Student: The target is the SqdX protein from an unclassified Faecalibacterium: MTVEDRQKCRAALWHWKLIERQTDPRNLSWAQALRRTAAYYERRDPIRAGILKERYRRHRTEEQVLEELHIGRTTYQKANTDLMSTLAVYAAQEGAL

The starting nanobody is: QVQLVESGGGLVQAGGSLRLSCAASGSILSIEYMGWYRQAPGKQRDFLAVIVTGSLTFYADSVKGRFTISRDNAKNTAYLQMNSLKVEDTAVYYCAAVLEGDSMRLYWGQGTQVTVSS

Computed backbone of the complex, before any changes:
């Protein structure tokens, strides 16, 4: 994943609630990529699903997320890397990347 | 550490246009994205627009179609072109930035007043 792609994925995650309300075609592709990313983890990985909810939709602080999910910082950082990689794959498939 | 300076605010008649600028400076600048917010008296600070390196943009519904965010990467400057201004657009407008590698920490400018008269 390139530096630019990582920046786009982080911005898309952080602005998820706004993006899902957009009618701009470029943002519709991001909205679909975000939905697919969430769907991939929802029944498969409660840690990554929890980060999507608590960090990126509710904008809780990192410390609040670590406490809520009962995970350490290393686990959190790896999970975020995985989230961005999965989002990048779906974003490329949707034509947003 | 980054410092943000907004400019371009002022008094404008309804239906008019205004262009805001936000210049970012600092010893080492690795800005992930820049955005604009506003705060009217007695209201919460509202998100308006954000631009990421490489032209990805997001807008609040209240300004979509009227406001355009852009960025000059060489100058580390973001712009907000505001068209078809309404009295309800009267507010203090704030620039914000997120640095690469920073866990969504927003750096804020001091704000610039925009007043739209009828």
């Amino acid at each position: 994943m390139t530096v630019e792609d990582r920046q786009k994925c982080r911005a898309a995650l952080w602005h998820w609630k706004l993006i899902e309300r957009q009618t701009d075609p470029r943002n519709l592709s991001w909205a679909q990529a975000l939905r697919r990313t969430a769907a991939y983890y929802e029944r498969r990985d409660p840690i990554r699903a929890g980060i999507l909810k608590e960090r990126y939709r509710r904008h809780r602080t990192e410390e609040q997320v670590l406490e809520e999910l009962h995970i350490g910082r290393t686990t959190y950082q790896k999970a975020n890397t995985d989230l961005m990689s999965t989002l990048a794959v779906y974003a490329a498939q949707e034509g947003a990347l | 550490q980054v410092q943000l300076v907004e400019s371009g605010g002022g008094l404008v008649q309804a239906g008019g246009s205004l262009r805001l600028s936000c210049a970012a400076s600092g010893s080492i600048l690795s800005i992930e994205y820049m955005g604009w917010y506003r705060q009217a008296p007695g209201k919460q600070r509202d998100f308006l627009a954000v631009i990421v390196t490489g032209s990805l943009t997001f807008y609040a519904d209240s300004v979509k179609g009227r406001f355009t965010i852009s960025r000059d990467n060489a100058k580390n400057t973001a712009y907000l072109q505001m068209n078809s201004l309404k009295v309800e657009d009267t507010a203090v407008y704030y620039c914000a930035a997120v640095l690469e590698g920073d866990s969504m920490r927003l750096y804020w400018g001091q704000g610039t007043q925009v007043t739209v008269s009828s």

All the structures and binding effects we discuss are computed predictions, not measurements.

Numbering each chain sequentially, the binder's L106 in CDR3 has no steady target contact. If the binder carried L106E, would its binding get stronger?

Tutor: No, predicted binding stays about the same. The glutamate only grazes the target's W14, so this position probably contributes little here. The parent sequence, our best design so far, keeps L106.

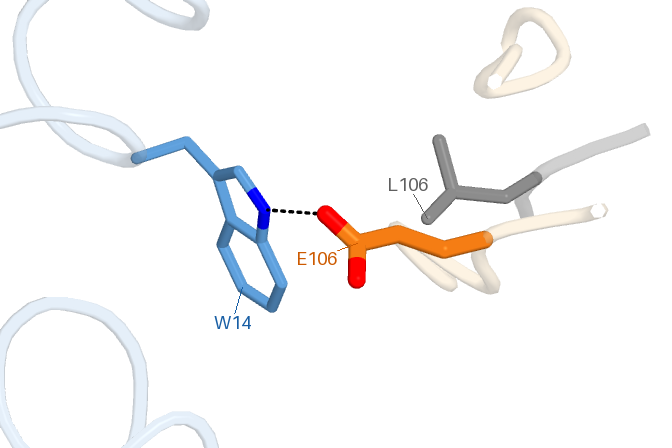
L106E beside the target's W14, with the old side chain gray, the new one orange and target residues blue. Here and below, any dashes link polar atoms that lie close in one sampled model; a bond that most other predictions lack is treated as absent in the text.

Student: The binder's Y59, in CDR2, makes a backbone hydrogen bond to the target's Q22. Assuming the Y59T variant were built, would it beat the parent sequence?

Tutor: Probably not; it is predicted to fall short, with no reliable placement on the target. Threonine has the same backbone atoms, so that bond doesn't explain the loss. The ring may support the binder's own structure.

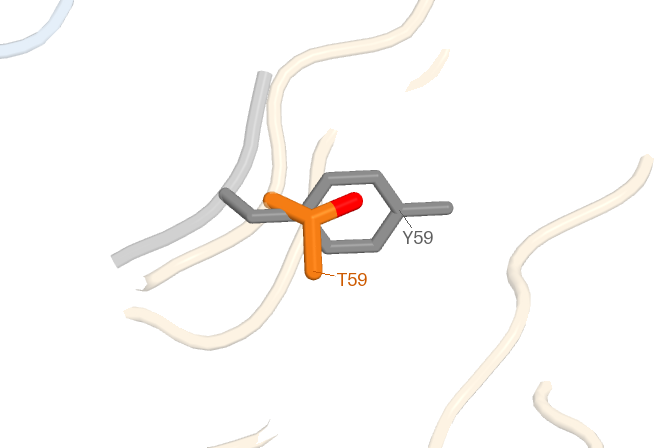
Y59T, with no target residue close enough to be drawn.

Student: S55 in CDR2 has no consistent contact with the target. Would S55Q hurt how this binder sticks?

Tutor: Yes, it's predicted to hurt, and the binding arrangement becomes uncertain. The contacts offer no explanation, though a small residue may suit this turn of the loop.

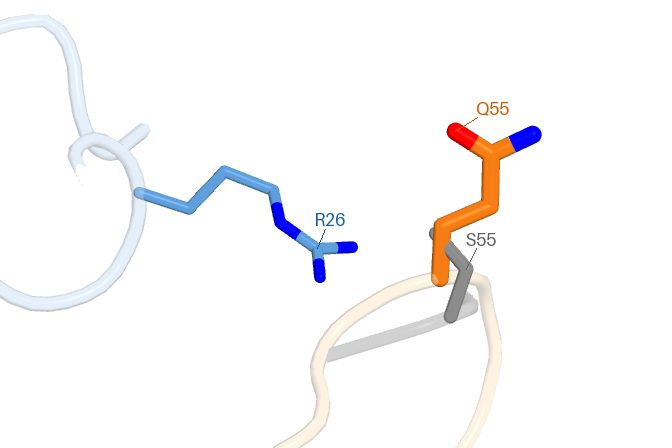
S55Q near the target's R26.

Student: F58 in CDR2 rests against the target's A11, A12, H15, I19 and N27. With F58W, would binding get stronger?

Tutor: Yes, it is predicted to get stronger. Tryptophan keeps the packing against the first four and hydrogen-bonds to N27. Elsewhere, the binder's L56 loses contact with the target's W30, and its K64 loses a hydrogen bond to the target's T23. A broad ring with an NH donor likely suits this mostly nonpolar patch with a polar edge. F58W joins the parent sequence.

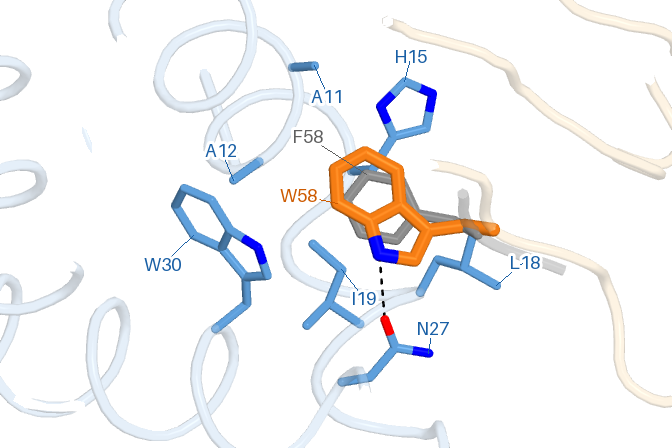
F58W among the target's A11, A12, H15, I19 and N27.

Student: V52 in CDR2 sits against the target's Q7, K8 and A11. Would a V52Y variant beat the updated parent sequence?

Tutor: Probably not; it is predicted to fall far short, and no dependable complex emerges. Valine lies against a target helix, where there may be no room for a ring.

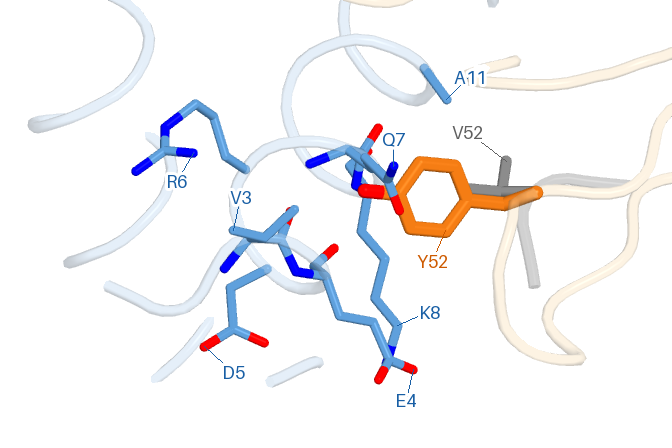
V52Y laid onto the earlier design's pose, near the target's Q7, K8 and A11.

Student: L56, also in CDR2, touches the target's K8. Would L56F hurt binding?

Tutor: Yes, it's predicted to hurt badly, leaving the binder's position unresolved. Leucine may fit along the hydrocarbon part of the lysine better than a rigid, flat ring does.

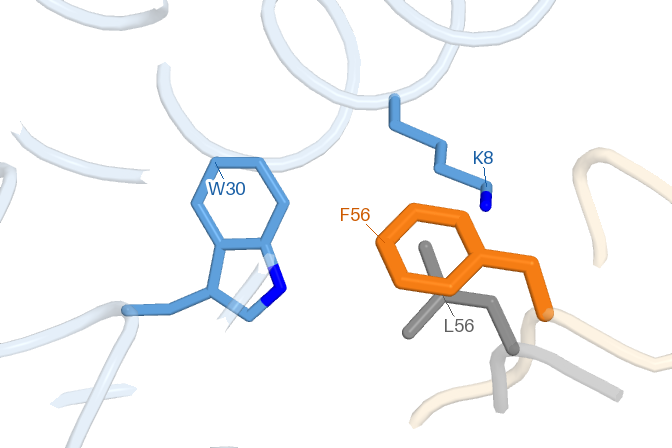
L56F beside the target's K8 and W30.

Student: If the binder carried V52Q, replacing the valine against the target's Q7, K8 and A11, would binding get stronger?

Tutor: No, it is expected to weaken sharply instead, with no trustworthy fit. Glutamine is flexible, but it is longer than valine and may push a polar amide into a tight space.

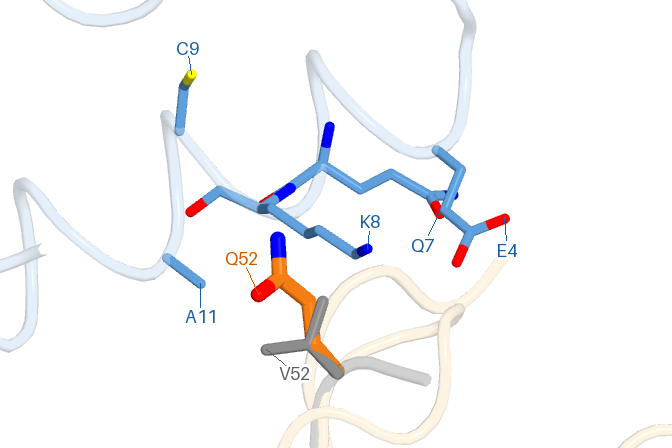
V52Q laid onto the earlier design's pose, near the target's Q7, K8 and A11.

Student: The binder's W58 covers the target's A11, A12, H15 and I19 and hydrogen-bonds to N27. Would a W58Y variant beat the parent sequence?

Tutor: Probably not; it falls far short in the prediction and has no settled placement. Size alone is an unlikely reason, since phenylalanine fits here. Tyrosine's hydroxyl points differently from tryptophan's NH and may be buried without a partner.

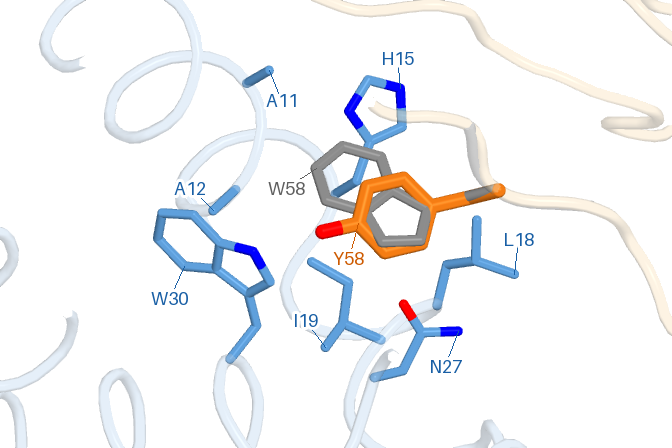
W58Y laid onto the earlier design's pose, near the target's A11, A12, H15, I19 and N27.

Student: V50 in CDR2 leans on the target's H15. Would V50H hurt how the binder sticks?

Tutor: No, the prediction shows no real effect. Histidine still packs against H15 and adds a hydrogen bond to it. The cost of taking a polar ring out of water may cancel that gain. V50 stays.

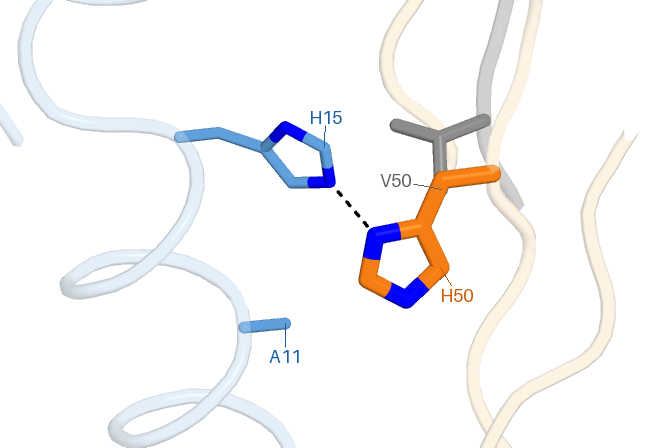
V50H beside the target's A11 and H15.

Student: Would binding get stronger with V52R, where valine meets the target's Q7, K8 and A11?

Tutor: No, predicted binding is much weaker, and the pose is unreliable. Arginine probably crowds the site, and its positive charge near K8 may add to the trouble.

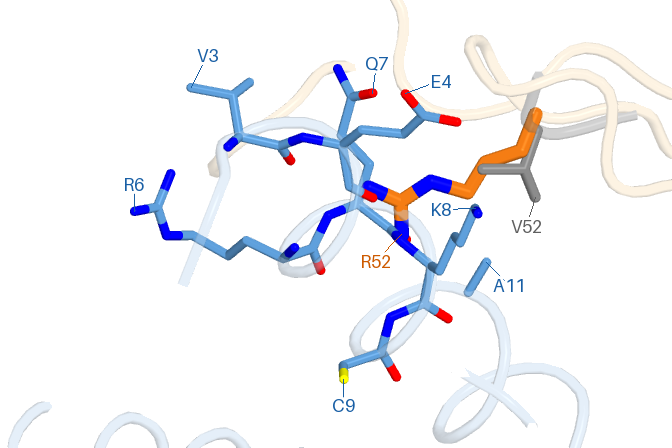
V52R laid onto the earlier design's pose, near the target's E4, Q7, K8 and A11.

Student: Assuming V52I were built, putting isoleucine against those same three target residues, would it beat the parent sequence?

Tutor: Probably not; it too is predicted to fall far short, with no clear docking position. Isoleucine keeps valine's branching and nonpolar character and adds just one carbon. All four replacements are larger than valine, which points to a strict size limit.

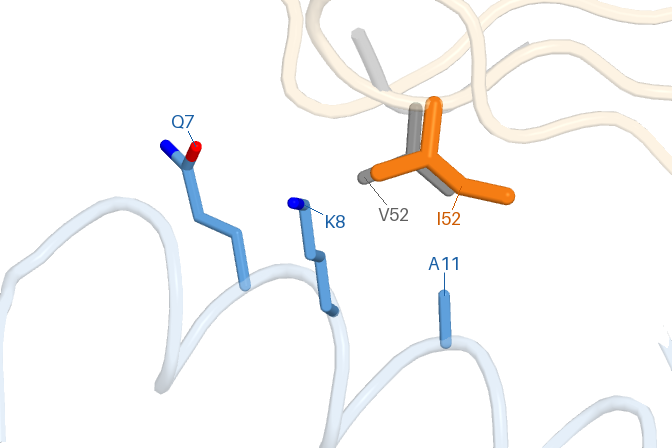
V52I beside the target's Q7, K8 and A11.

Student: Y33 in CDR1 lies against the target's A11 and H15. Would Y33T hurt binding?

Tutor: Yes, it's predicted to hurt, and the complex becomes poorly defined. Threonine is probably too short to cover the surface that the ring covers.

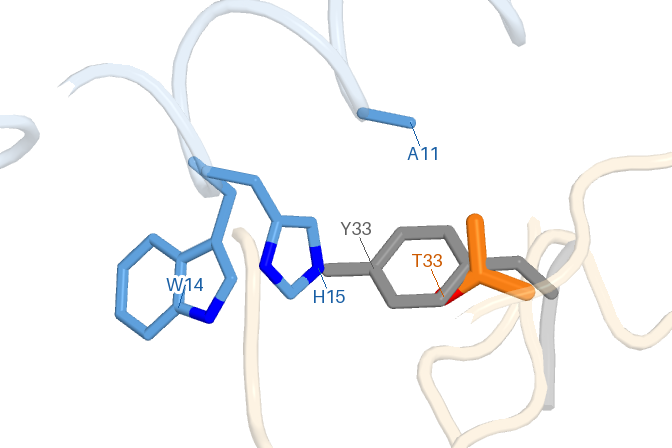
Y33T near the target's A11, W14 and H15.

Student: S103 in CDR3 has a backbone hydrogen bond with the target's R55. If the binder carried S103R, would binding get stronger?

Tutor: No, it would weaken instead, according to the prediction, and the pose is in doubt. A long, positive side chain may be hard to accommodate beside R55.

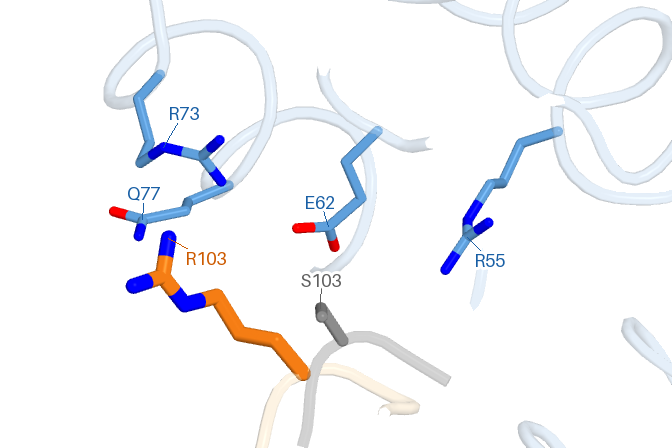
S103R among the target's R55, E62, R73 and Q77.

Student: Would S103T, at that same backbone link to the target's R55, beat the parent sequence?

Tutor: Probably not; it is expected to fall short, again without a convincing placement. Threonine is uncharged and keeps a hydroxyl, so the shared problem may be added bulk or a disturbed loop shape.

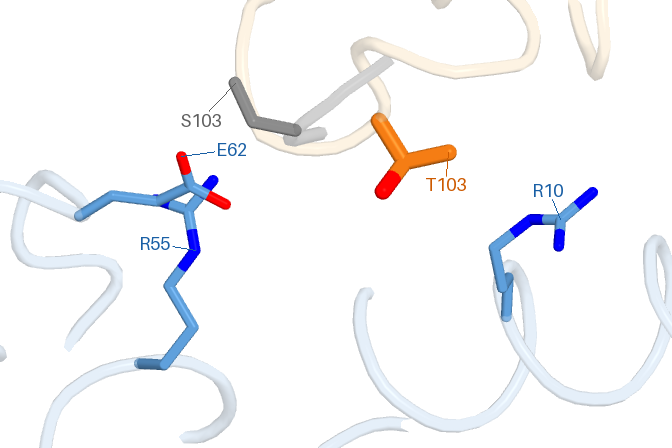
S103T laid onto the earlier design's pose, near the target's R10, R55 and E62.

Student: Would Y33V, replacing the ring against the target's A11 and H15, hurt how the binder sticks?

Tutor: Yes, it's predicted to hurt a great deal, with no firm pose. Like threonine, valine probably leaves a gap, though the contacts don't explain why it fares worse.

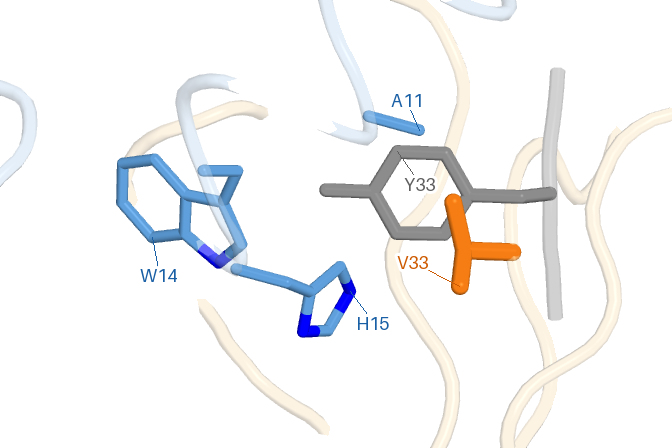
Y33V near the target's A11, W14 and H15.

Student: And if the binder carried Y33F at that contact with A11 and H15, would binding get stronger?

Tutor: Yes, it is predicted to get much stronger. Phenylalanine keeps both contacts and adds the target's W14. The site seems to favor an aromatic ring, and dropping the hydroxyl may let it settle closer without burying a polar group. Y33F is carried forward alongside F58W.

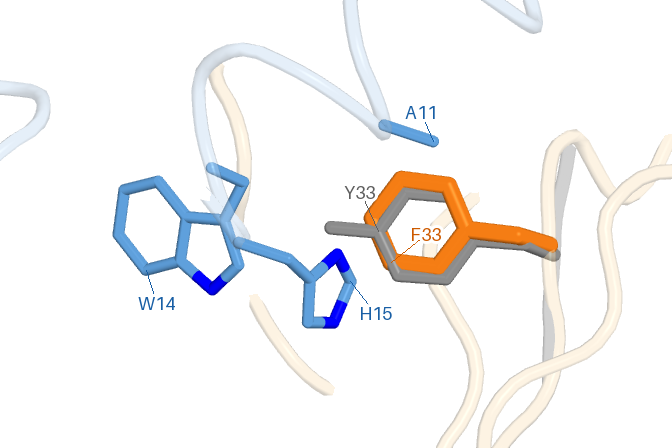
Y33F against the target's A11, W14 and H15.

Student: E32 in CDR1 packs against the target's Q7 and R10 and forms a salt bridge with R10. Would an E32D variant beat the current parent sequence?

Tutor: Most likely, yes, and by a wide predicted margin. Aspartate forms salt bridges with both R6 and R10, and hydrogen-bonds to Q7 while still touching it. The binder's F33 now reaches R10 too, and its L99 and G101 gain backbone hydrogen bonds to R10 and R6, respectively. The shorter side chain probably positions the same charge better and lets CDR3 draw closer. E32D enters the parent sequence.

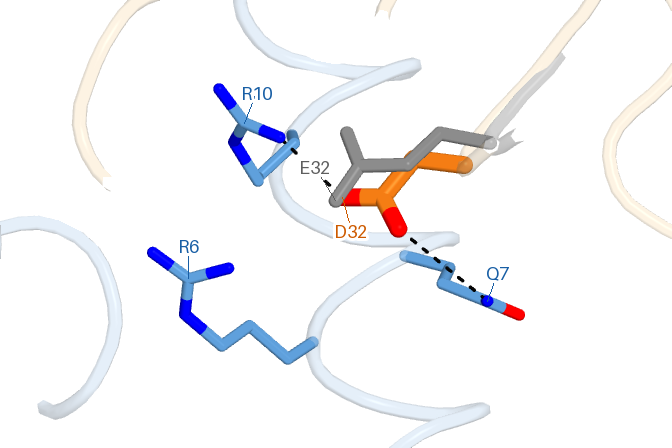
E32D with the target's R6, Q7 and R10.

Student: The binder's L56 still touches the target's K8. With D32 and F33 now in place, would L56F hurt binding?

Tutor: Yes, it's predicted to hurt, though less than before. The ring contacts the target's K8 and W30, and the binder's Y37 gains a hydrogen bond to the target's H15. These extra contacts don't explain the loss; the ring may simply fit awkwardly.

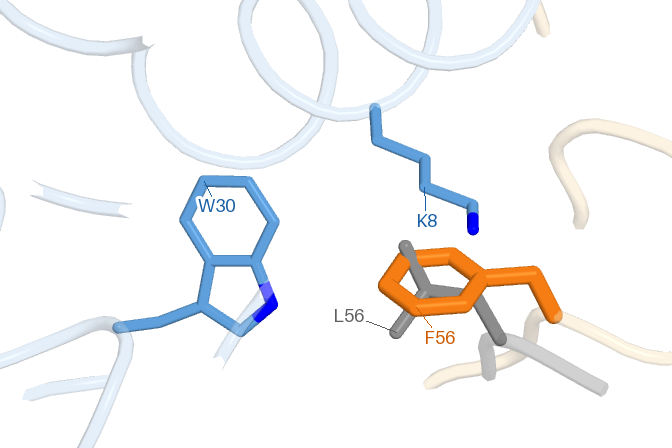
L56F beside the target's K8 and W30.

Student: If the binder carried L56T at that K8 contact, would binding get stronger?

Tutor: No, it is predicted to weaken greatly instead. Threonine still touches K8, but the binder's D32 loses its salt bridge to R6 and hydrogen bond to Q7, and F33 loses contact with R10. Leucine's size and shape may hold the binder at an angle that supports those CDR1 contacts.

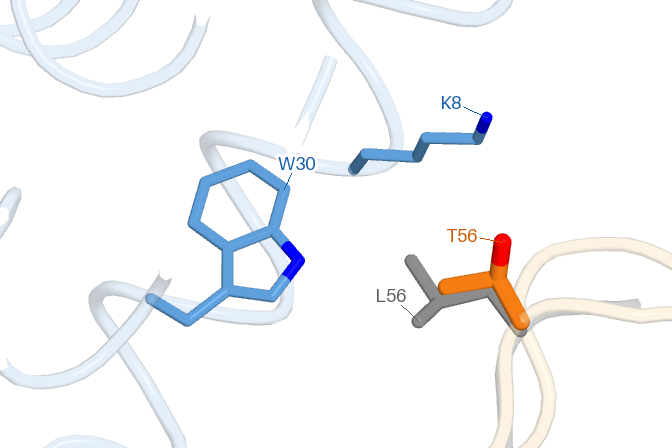
L56T near the target's K8 and W30.

Student: Which design comes out best overall?

Tutor: The one with E32D, Y33F and F58W. It has a confidently modelled interface and is predicted to bind far better than the start: QVQLVESGGGLVQAGGSLRLSCAASGSILSIDFMGWYRQAPGKQRDFLAVIVTGSLTWYADSVKGRFTISRDNAKNTAYLQMNSLKVEDTAVYYCAAVLEGDSMRLYWGQGTQVTVSS

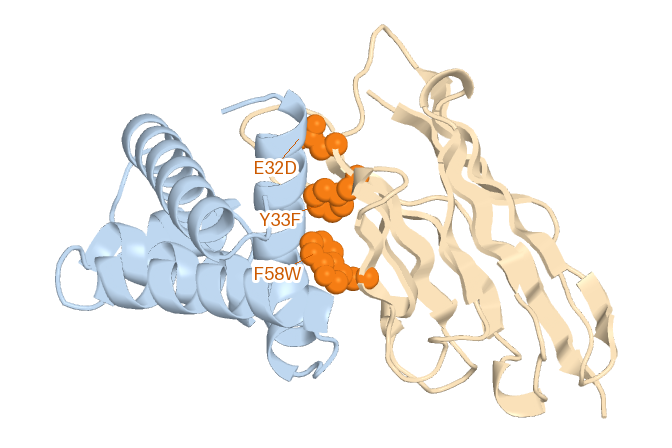
The whole final complex, with the target pale blue, the binder pale orange and the changed side chains as orange spheres.

Student: So what does this target want from a binder?

Tutor: The predictions favor a close fit along the target helix carrying R6 through I19. On the binder, that means a short acid at 32 to pair with the target's R6 and R10, phenylalanine at 33 against A11, W14 and H15, and tryptophan at 58 to cover A11, A12 and I19 while hydrogen-bonding to N27.

They also favor keeping the binder's compact V52 against Q7 and K8, L56 against K8, and S55, Y59 and S103. CDR3 adds backbone hydrogen bonds to the target's arginines, while its M104, never varied here, packs against R10, W14 and Y56. Positions 50 and 106 each tolerate the one polar replacement tried, without predicted gain.

The changes to avoid are extra bulk at 52 or 103, small side chains at 33, tyrosine at 58, and phenylalanine or threonine at 56. Exact shape seems to matter most, since a single carbon or hydroxyl can shift predicted binding greatly, while an added contact may bring nothing.